Client: The target is a DUF86 domain-containing protein from Bacteroidales: MREKVRDKGRLEHILEQLQNVESFLSGKTLADLQADKILQYAVIKSIEIIGEAAYMLSNEFRTQHSEVEWDGIIRMRHVLVHGYYQISVPLVWSIIEEDLPSFKEQIVKLLEITNTSRQTF

The starting minibinder is: QSEDPPETREAVAALFRELDGLIAKYGIADFPDVKAARAAFVRAFENRDPPFDQFILFQNLSAAVHEGIEERLRQ

Backbone model:
């Protein structure tokens, strides 16, 4: 499988999980998230998948698109997977509200570029 | 809503105070890992560092505190 096809698949997975997080939290508040363990697991799992997909992007792809803060979401996945203790739900909420919307816009633009880069002569 | 910093910031501060209470209760403030992790989180929180950075540092602090408690209890 070519690296470009794999990177596109990873971007598609990231977008899907970003959309899932939005769906899970539609109409919800921080208090709702704090009170609902099932919702917490769903949101956290989606973020883990996002971080794993970002980690699996080719090094060339991440280097070409260094405007994206790949390390932030990758490091977050590492902490979530290896955490033995209570997850800071308020900080997860802050990431979702403050960081993920612009990250989603970047992923959409990268998918547009990847889809159109198949042009040949 | 993109953010409500006072409410969320207060919730993070409350979680930190719980960990800080454990540090005092078990007498682990001078454990090197606890001391370093606490200082790093407090600096990031006070500087309003990006939420990703605060999250990582908070989780590191939480781990250091709980490992420190286990070490204290073995003594």
């Amino acid at each position: 499988m070519r690296e470009k096809v794999r990177d596109k698949g990873r971007l598609e997975h990231i977008l899907e999980q970003l959309q899932n997080v939005e769906s899970f939290l539609s109409g919800k508040t921080l208090a709702d998230l704090q009170a609902d363990k099932i919702l917490q697991y769903a949101v956290i799992k989606s973020i883990e998948i996002i971080g794993e997909a970002a980690y699996m992007l080719s090094n060339e792809f991440r280097t070409q698109h260094s405007e994206v803060e790949w390390d932030g979401i990758i490091r977050m996945r590492h902490v979530l997977v290896h955490g033995y203790y209570q997850i800071s739900v308020p900080l997860v909420w802050s990431i979702i509200e403050e960081d993920l919307p612009s990250f989603k816009e970047q992923i959409v633009k990268l998918l547009e570029i990847t889809n159109t880069s198949r042009q040949t002569f | 809503q993109s953010e409500d910093p006072p409410e969320t910031r207060e919730a993070v501060a409350a979680l930190f105070r719980e960990l800080d209470g454990l540090i005092a209760k078990y007498g682990i403030a001078d454990f090197p890992d606890v001391k370093a992790a606490r200082a790093a989180f407090v600096r990031a929180f006070e500087n309003r560092d990006p939420p990703f950075d605060q999250f990582i540092l908070f989780q590191n602090l939480s781990a250091a505190v709980h490992e420190g408690i286990e070490e204290r209890l073995r003594q």

Consultant: All structures and binding effects discussed here are computed rather than measured.

Client: For the first trial, summarise the binding consequence of methionine in place of the binder's Asp4.

Consultant: Enhanced binding is predicted. Asp4, in the binder's N-terminal loop, has no stable contact with the target. Methionine rests against target Ser94, and its backbone hydrogen-bonds to target Glu98. Removing a negative charge near that glutamate may help the loop settle. This variant becomes the parent, the best design so far and the base for further mutations.

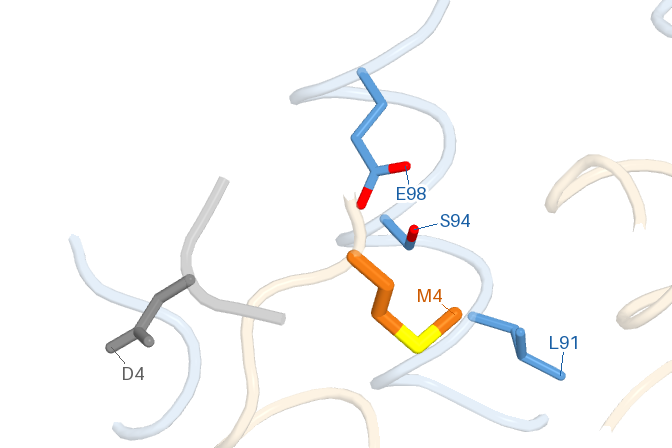
Methionine in place of Asp4 near target Leu91, Ser94 and Glu98, with the old side chain overlaid in gray, the new one orange and the target's residues blue. The close-ups each come from a single predicted structure, whose polar contacts are dashed; only those that persist from model to model count as bonds in the text.

Client: With leucine in place of Ala11 and isoleucine in place of Phe52, would the parent lose grip?

Consultant: No, its predicted grip tightens. In helix 1, Leu11 meets target Pro90 as alanine does, though binder Val12 loses that contact. In helix 3, Ile52 keeps the ring's target partners, Gly72, Ile73, Met76, Ile95 and Asp99, and adds a backbone hydrogen bond to Asp99. Binder Ile56 also reaches target Met76. A smaller residue at 52 may seat the helix better, but neither mutation is isolated. Both carry forward.

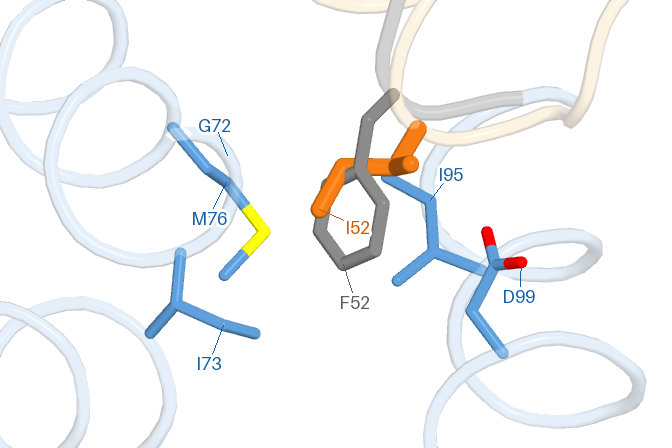
Isoleucine in place of Phe52, among target Gly72, Ile73, Met76, Ile95 and Asp99.

Client: Would alanine in place of Leu11, glutamate in place of Leu15 and glutamine in place of Ser62 strengthen the grip?

Consultant: Yes, predicted binding strengthens greatly. Glu15, in helix 1, keeps leucine's contacts with target Ser88 and Pro90 and adds a hydrogen bond to Ser88. In helix 3, Ser62 only grazes target Tyr85 and Gln86, whereas the longer glutamine lies against the tyrosine and hydrogen-bonds to the Gln86 backbone. Ala11 still touches target Pro90, and binder Val12 regains it. The new bonds to this target loop plausibly explain the gain. All three mutations enter the parent.

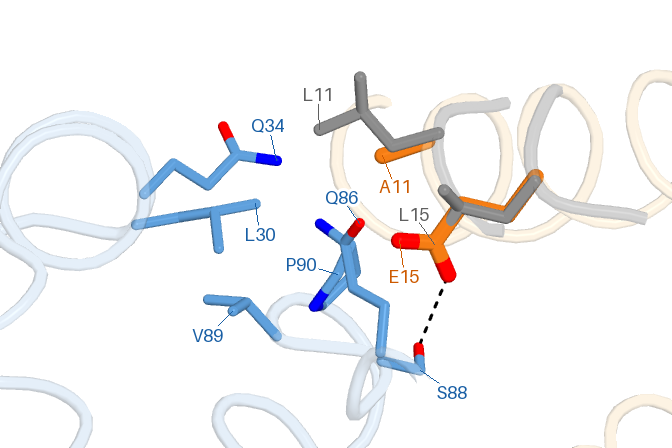
Glutamate in place of Leu15 and alanine in place of Leu11, near target Ser88 and Pro90.

Client: Summarise the effect of asparagine in place of Glu15, phenylalanine in place of Ile52 and methionine in place of Glu67.

Consultant: Reduced binding is predicted. Asn15 still hydrogen-bonds to target Ser88 but no longer packs against it. Phe52 keeps isoleucine's partners, while binder Ile56 loses target Met76. Met67, in helix 3, gives up a faint contact with target Tyr85. Either packing loss could matter, and the parent stays.

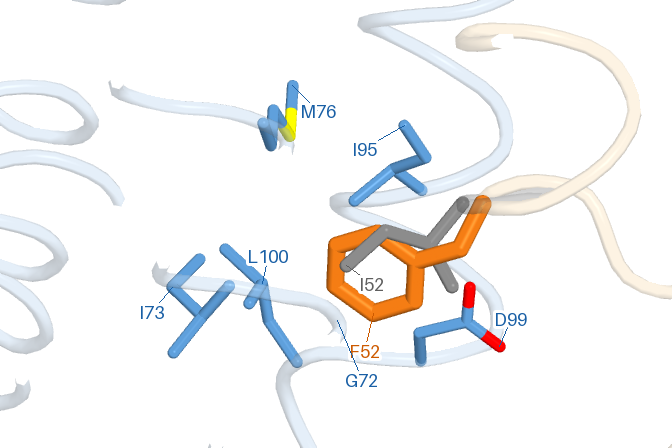
Phenylalanine in place of Ile52, with target Gly72, Ile73, Met76, Ile95 and Asp99.

Client: Would the binder lose grip with valine in place of Thr8, asparagine in place of Gln62 and arginine in place of Ala63?

Consultant: No, its modelled grip stays about the same. Val8, in helix 1, adds target Trp93 to threonine's contacts with Leu30 and Pro90, and binder Ser2 gains a hydrogen bond to target Glu98. Asn62 keeps the bond to target Gln86 but leaves Tyr85, which Arg63 touches as alanine does. Gains and losses may cancel, and none of the mutations is kept.

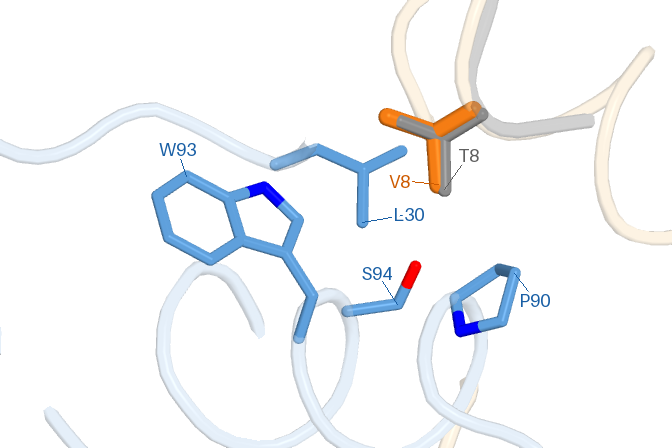
Valine in place of Thr8, beside target Leu30, Pro90 and Trp93.

Client: Would proline in place of Gln1, asparagine in place of Gln62 and glutamate in place of Ala63 strengthen binding?

Consultant: No, predicted binding stays roughly where it is. Neither residue at the binder's first position engages the target. Asn62 and Glu63 both lose contact with target Tyr85, while the hydrogen bond to the target's Gln86 backbone survives. That suggests some packing on the tyrosine is dispensable. The parent is unchanged.

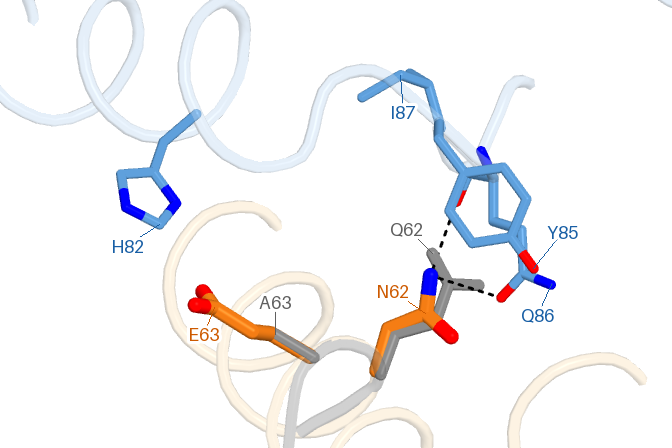
Asparagine in place of Gln62 and glutamate in place of Ala63, near target Tyr85 and Gln86.

Client: What is the consequence of isoleucine in place of Pro51 and alanine in place of Ile56?

Consultant: Computed binding falls. Early in helix 3, Ile51 retains proline's contacts with target Ser94, Ile95 and Glu98. Ile56 covers target Arg75, Met76 and Val79, a patch that alanine hardly reaches. Binder Ile52 also loses target Ile73, Ile95 and its bond to Asp99. New packing by the binder's N-terminal loop apparently cannot compensate, so both mutations are dropped.

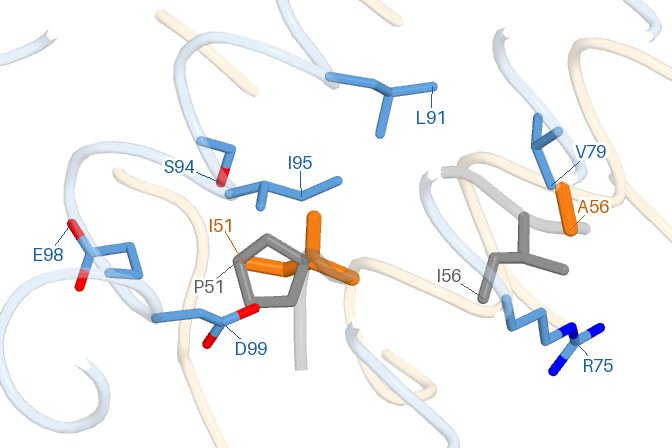
Isoleucine in place of Pro51 and alanine in place of Ile56, with target Arg75, Val79, Ser94, Ile95 and Glu98.

Client: If a variant had only leucine in place of Ala11, would it lose grip?

Consultant: No, its expected grip is much the same. Leucine keeps target Pro90 and extends to Leu30, but binder Val12 loses its own contact with that proline. The extra bulk seems to trade one hydrophobic contact for another. The parent keeps alanine.

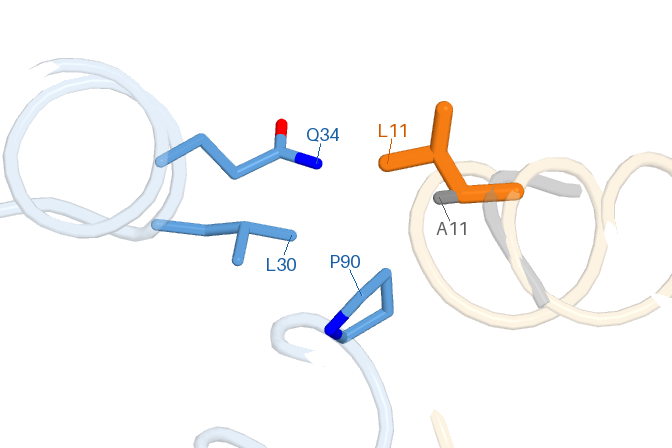
Leucine in place of Ala11, near target Leu30, Gln34 and Pro90.

Client: Would valine in place of both Glu15 and Phe58 strengthen the grip?

Consultant: No, it greatly weakens the predicted grip. Val15 touches target Pro90, but its side chain cannot hydrogen-bond to Ser88. Val58, in helix 3, keeps target Leu91 but also loses Ser88. Two short side chains probably leave that serine poorly covered, despite added packing from binder Gln54 and Gln62. The parent stands.

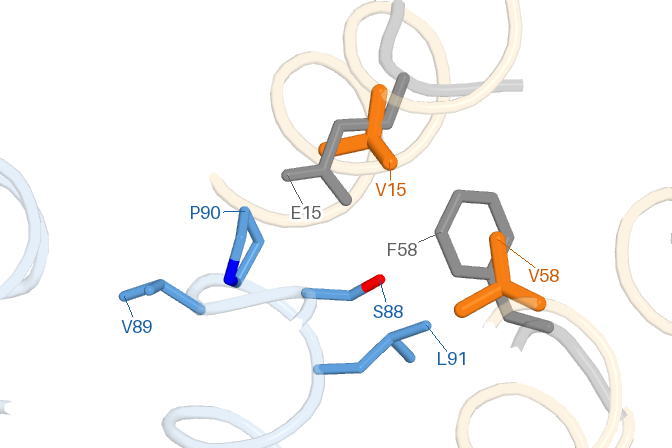
Valine in place of Glu15 and Phe58, around target Ser88, Pro90 and Leu91.

Client: Summarise the trial with isoleucine in place of Phe55 and valine in place of Gln62.

Consultant: Weaker binding is expected. From helix 3, Phe55 spans a hydrophobic pocket of target Met76, Val79, Leu80, Ile87, Leu91, Val92 and Ile95. Isoleucine reaches only the last three. Val62 stays on target Tyr85 but loses the hydrogen bond to Gln86. The underfilled pocket and the missing bond may both contribute, and neither mutation is retained.

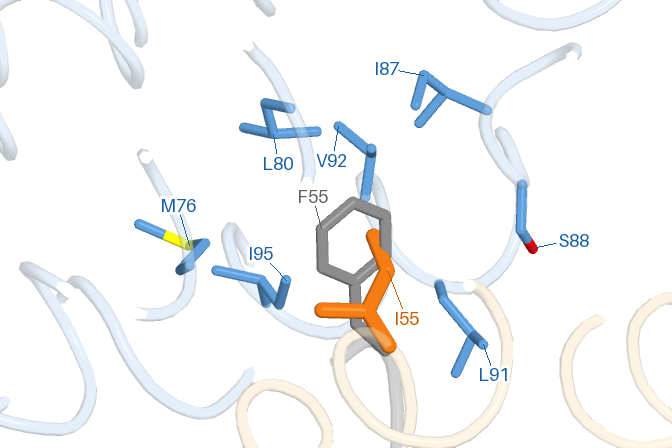
Isoleucine in place of Phe55, among target Met76, Leu80, Ile87, Leu91, Val92 and Ile95.

Client: With asparagine in place of Glu3 and leucine in place of Ala11, would the grip loosen?

Consultant: No, it is predicted to tighten. Glu3 only brushes target Glu98, whereas Asn3 hydrogen-bonds to it through the backbone, and binder Ser2 bonds to it too. Leu11 again gains target Leu30 as binder Val12 loses target Pro90. Since leucine alone makes little difference to this same parent, Asn3 is the likely cause, perhaps by relieving repulsion between glutamates. Both mutations join the parent.

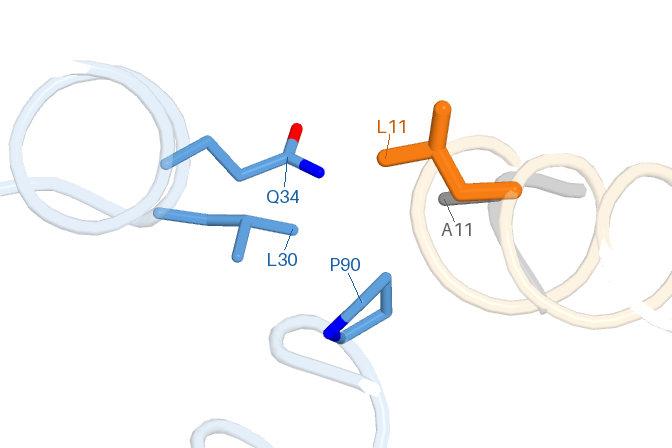
Leucine in place of Ala11, with target Leu30, Gln34 and Pro90.

Client: Would glutamine in place of Ser2 and histidine in place of Pro51 strengthen the hold?

Consultant: No, the modelled hold weakens. His51 keeps proline's contacts and adds a hydrogen bond to target Asp99, which Gln2 only skims. However, binder positions 2, 3 and 4 all lose their bonds to target Glu98, and binder Ile52 loses its bond to Asp99. The new bond seems a poor exchange for that network, so the parent remains.

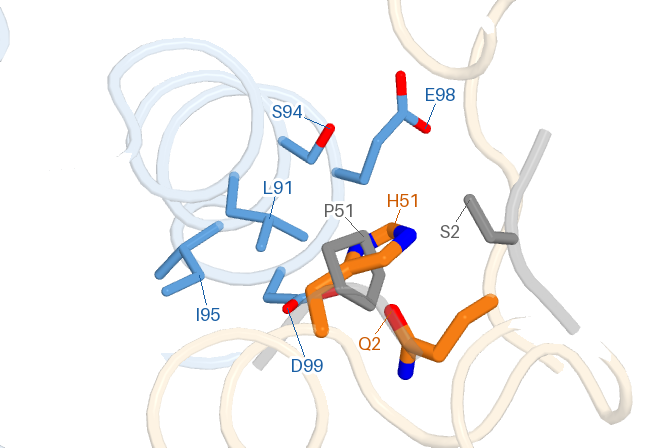
Histidine in place of Pro51 and glutamine in place of Ser2, near target Ser94, Glu98 and Asp99.

Client: What follows from glutamate in place of Ala29 and arginine in place of Ala63?

Consultant: Predicted binding is essentially unaltered. Position 29 lies in a binder loop and makes no lasting target contact with either residue. Arg63 touches target Tyr85 as alanine does, its longer side chain finding no further partner. Neither is carried forward.

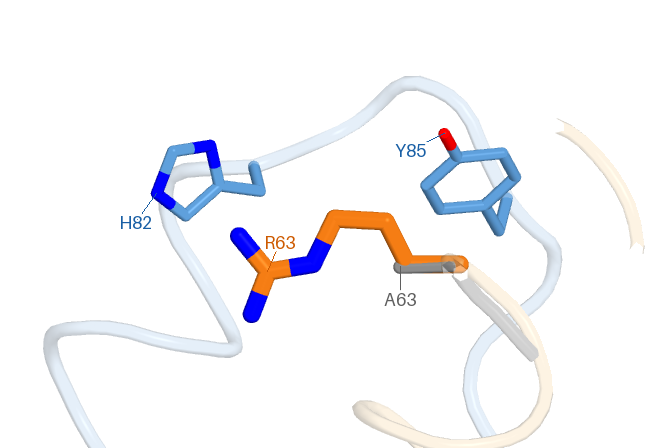
Arginine in place of Ala63, beside target His82 and Tyr85.

Client: Would a variant with arginine in place of Glu15 and valine in place of Ile52 lose grip?

Consultant: Yes, its computed grip loosens. Arg15 gives up the hydrogen bond to target Ser88 and the packing on Ser88 and Pro90. The shorter Val52 loses target Ile73 but keeps its other contacts. Both may fit less well, although binder Ile56 picks up target Val79. The parent is kept.

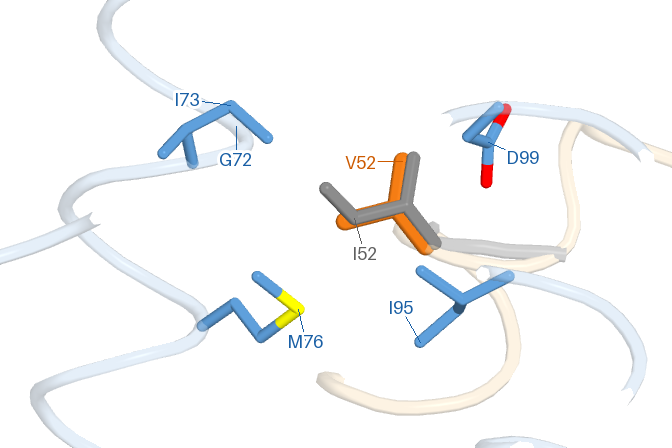
Valine in place of Ile52, among target Gly72, Ile73, Met76, Ile95 and Asp99.

Client: Would tryptophan in place of Ser2 and lysine in place of Asn3 strengthen binding?

Consultant: No, predicted binding weakens. Trp2 lies against target Ser94 and Glu98 but lacks serine's hydrogen bond. Lys3 makes no stable contact, and the backbone bonds from binder positions 3 and 4 to Glu98 disappear. This glutamate appears to need a well-placed loop more than a nearby positive charge. Both mutations are set aside.

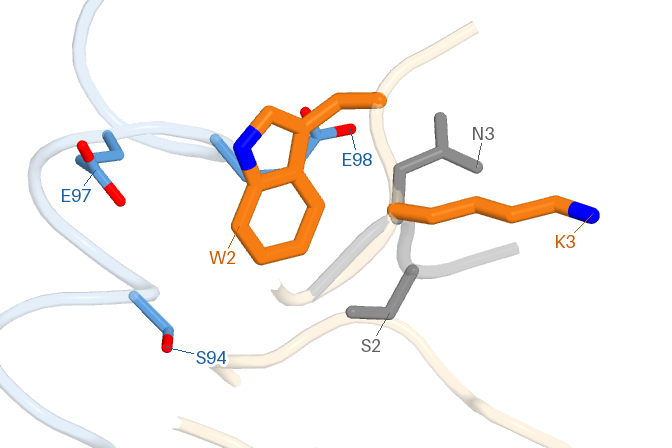
Tryptophan in place of Ser2 and lysine in place of Asn3, with the parent overlaid, near target Ser94, Glu97 and Glu98.

Client: Summarise the effect of tyrosine in place of Met4 and asparagine in place of Ile52.

Consultant: Greatly reduced binding is predicted. Tyr4 touches target Ser94 but loses the backbone bond to Glu98. Asn52 hydrogen-bonds to the target's Gly72 backbone and keeps Ile95, while leaving Ile73, Met76 and Asp99. Binder Phe55 also loses target Met76 and Leu80. A polar amide probably suits this largely hydrophobic site badly, though the loop mutation may share the blame. The parent stays.

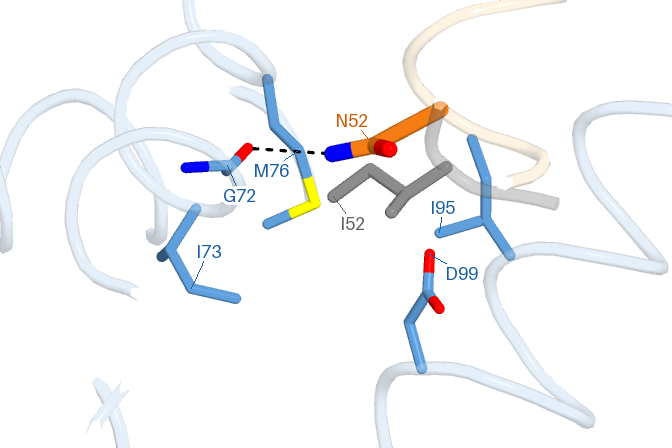
Asparagine in place of Ile52, with target Gly72, Ile73, Met76, Ile95 and Asp99.

Client: With phenylalanine in place of Glu15 and valine in place of both Phe55 and Phe58, would the binder lose grip?

Consultant: Yes, its predicted grip loosens sharply. The variant cannot be placed reliably on the target, so its contacts are unknown. In the parent, these residues fill the hydrophobic pocket and hold target Ser88, and losing both roles at once is a plausible cause. None of the mutations is kept.

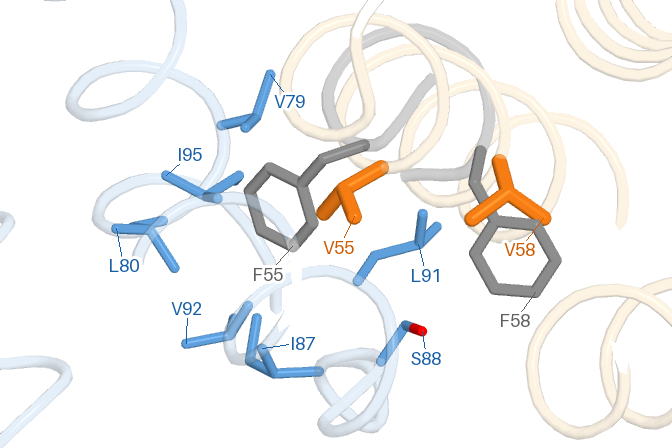
Valine in place of Phe55 and Phe58, laid onto the parent's pose near target Val79, Ile87, Ser88 and Leu91.

Client: Would lysine in place of Asn3, leucine in place of Pro50 and leucine in place of Phe58 strengthen the grip?

Consultant: No, the expected grip is far weaker. Lys3 loses the backbone bond to target Glu98, and loop residue Leu50 loses proline's marginal contact with target Asp99. Leu58 holds neither target Ser88 nor Leu91. Its neighbour Gln59 also loses target Ile87 and a hydrogen bond to the Ser88 backbone. The ring at 58 may support this whole patch, but its effect is not isolated. The parent is retained.

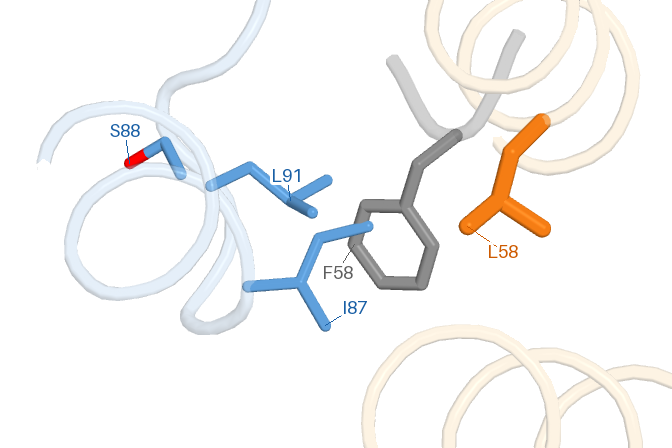
Leucine in place of Phe58, beside target Ile87, Ser88 and Leu91.

Client: Which design ranks best overall?

Consultant: The parent carrying Asn3, Met4, Leu11, Glu15, Ile52 and Gln62, which is predicted to bind far better than the start, with a confidently modelled interface. Its sequence is: QSNMPPETRELVAAEFRELDGLIAKYGIADFPDVKAARAAFVRAFENRDPPIDQFILFQNLQAAVHEGIEERLRQ

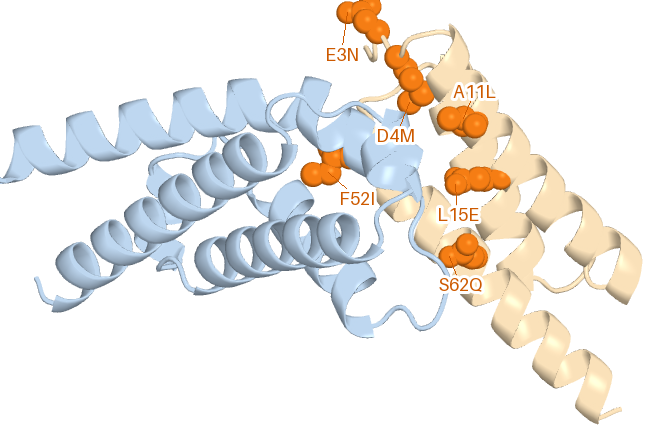
The final complex, with the target pale blue, the binder pale orange and side chains that differ from the start as orange spheres.

Client: What does this target want from a binder?

Consultant: The predictions favor a hydrophobic face on helix 3: phenylalanine at 55 to fill the pocket, phenylalanine at 58 over target Ser88 and Leu91, and isoleucines at 52 and 56 around target Met76. Beside it, they favor polar side chains that reach the target loop, with binder Glu15 and Gln59 bonding to Ser88 and an amide at 62 bonding to the Gln86 backbone. They also favor uncharged Ser2, Asn3 and Met4 in the binder, hydrogen-bonding to target Glu98.

Binder positions 11 and 63 appear tolerant. The predictions argue against shrinking 55, 56 or 58, making 52 polar, replacing Glu15 or disturbing the bonds to target Glu98, although these warnings rest on mutations tried in combination.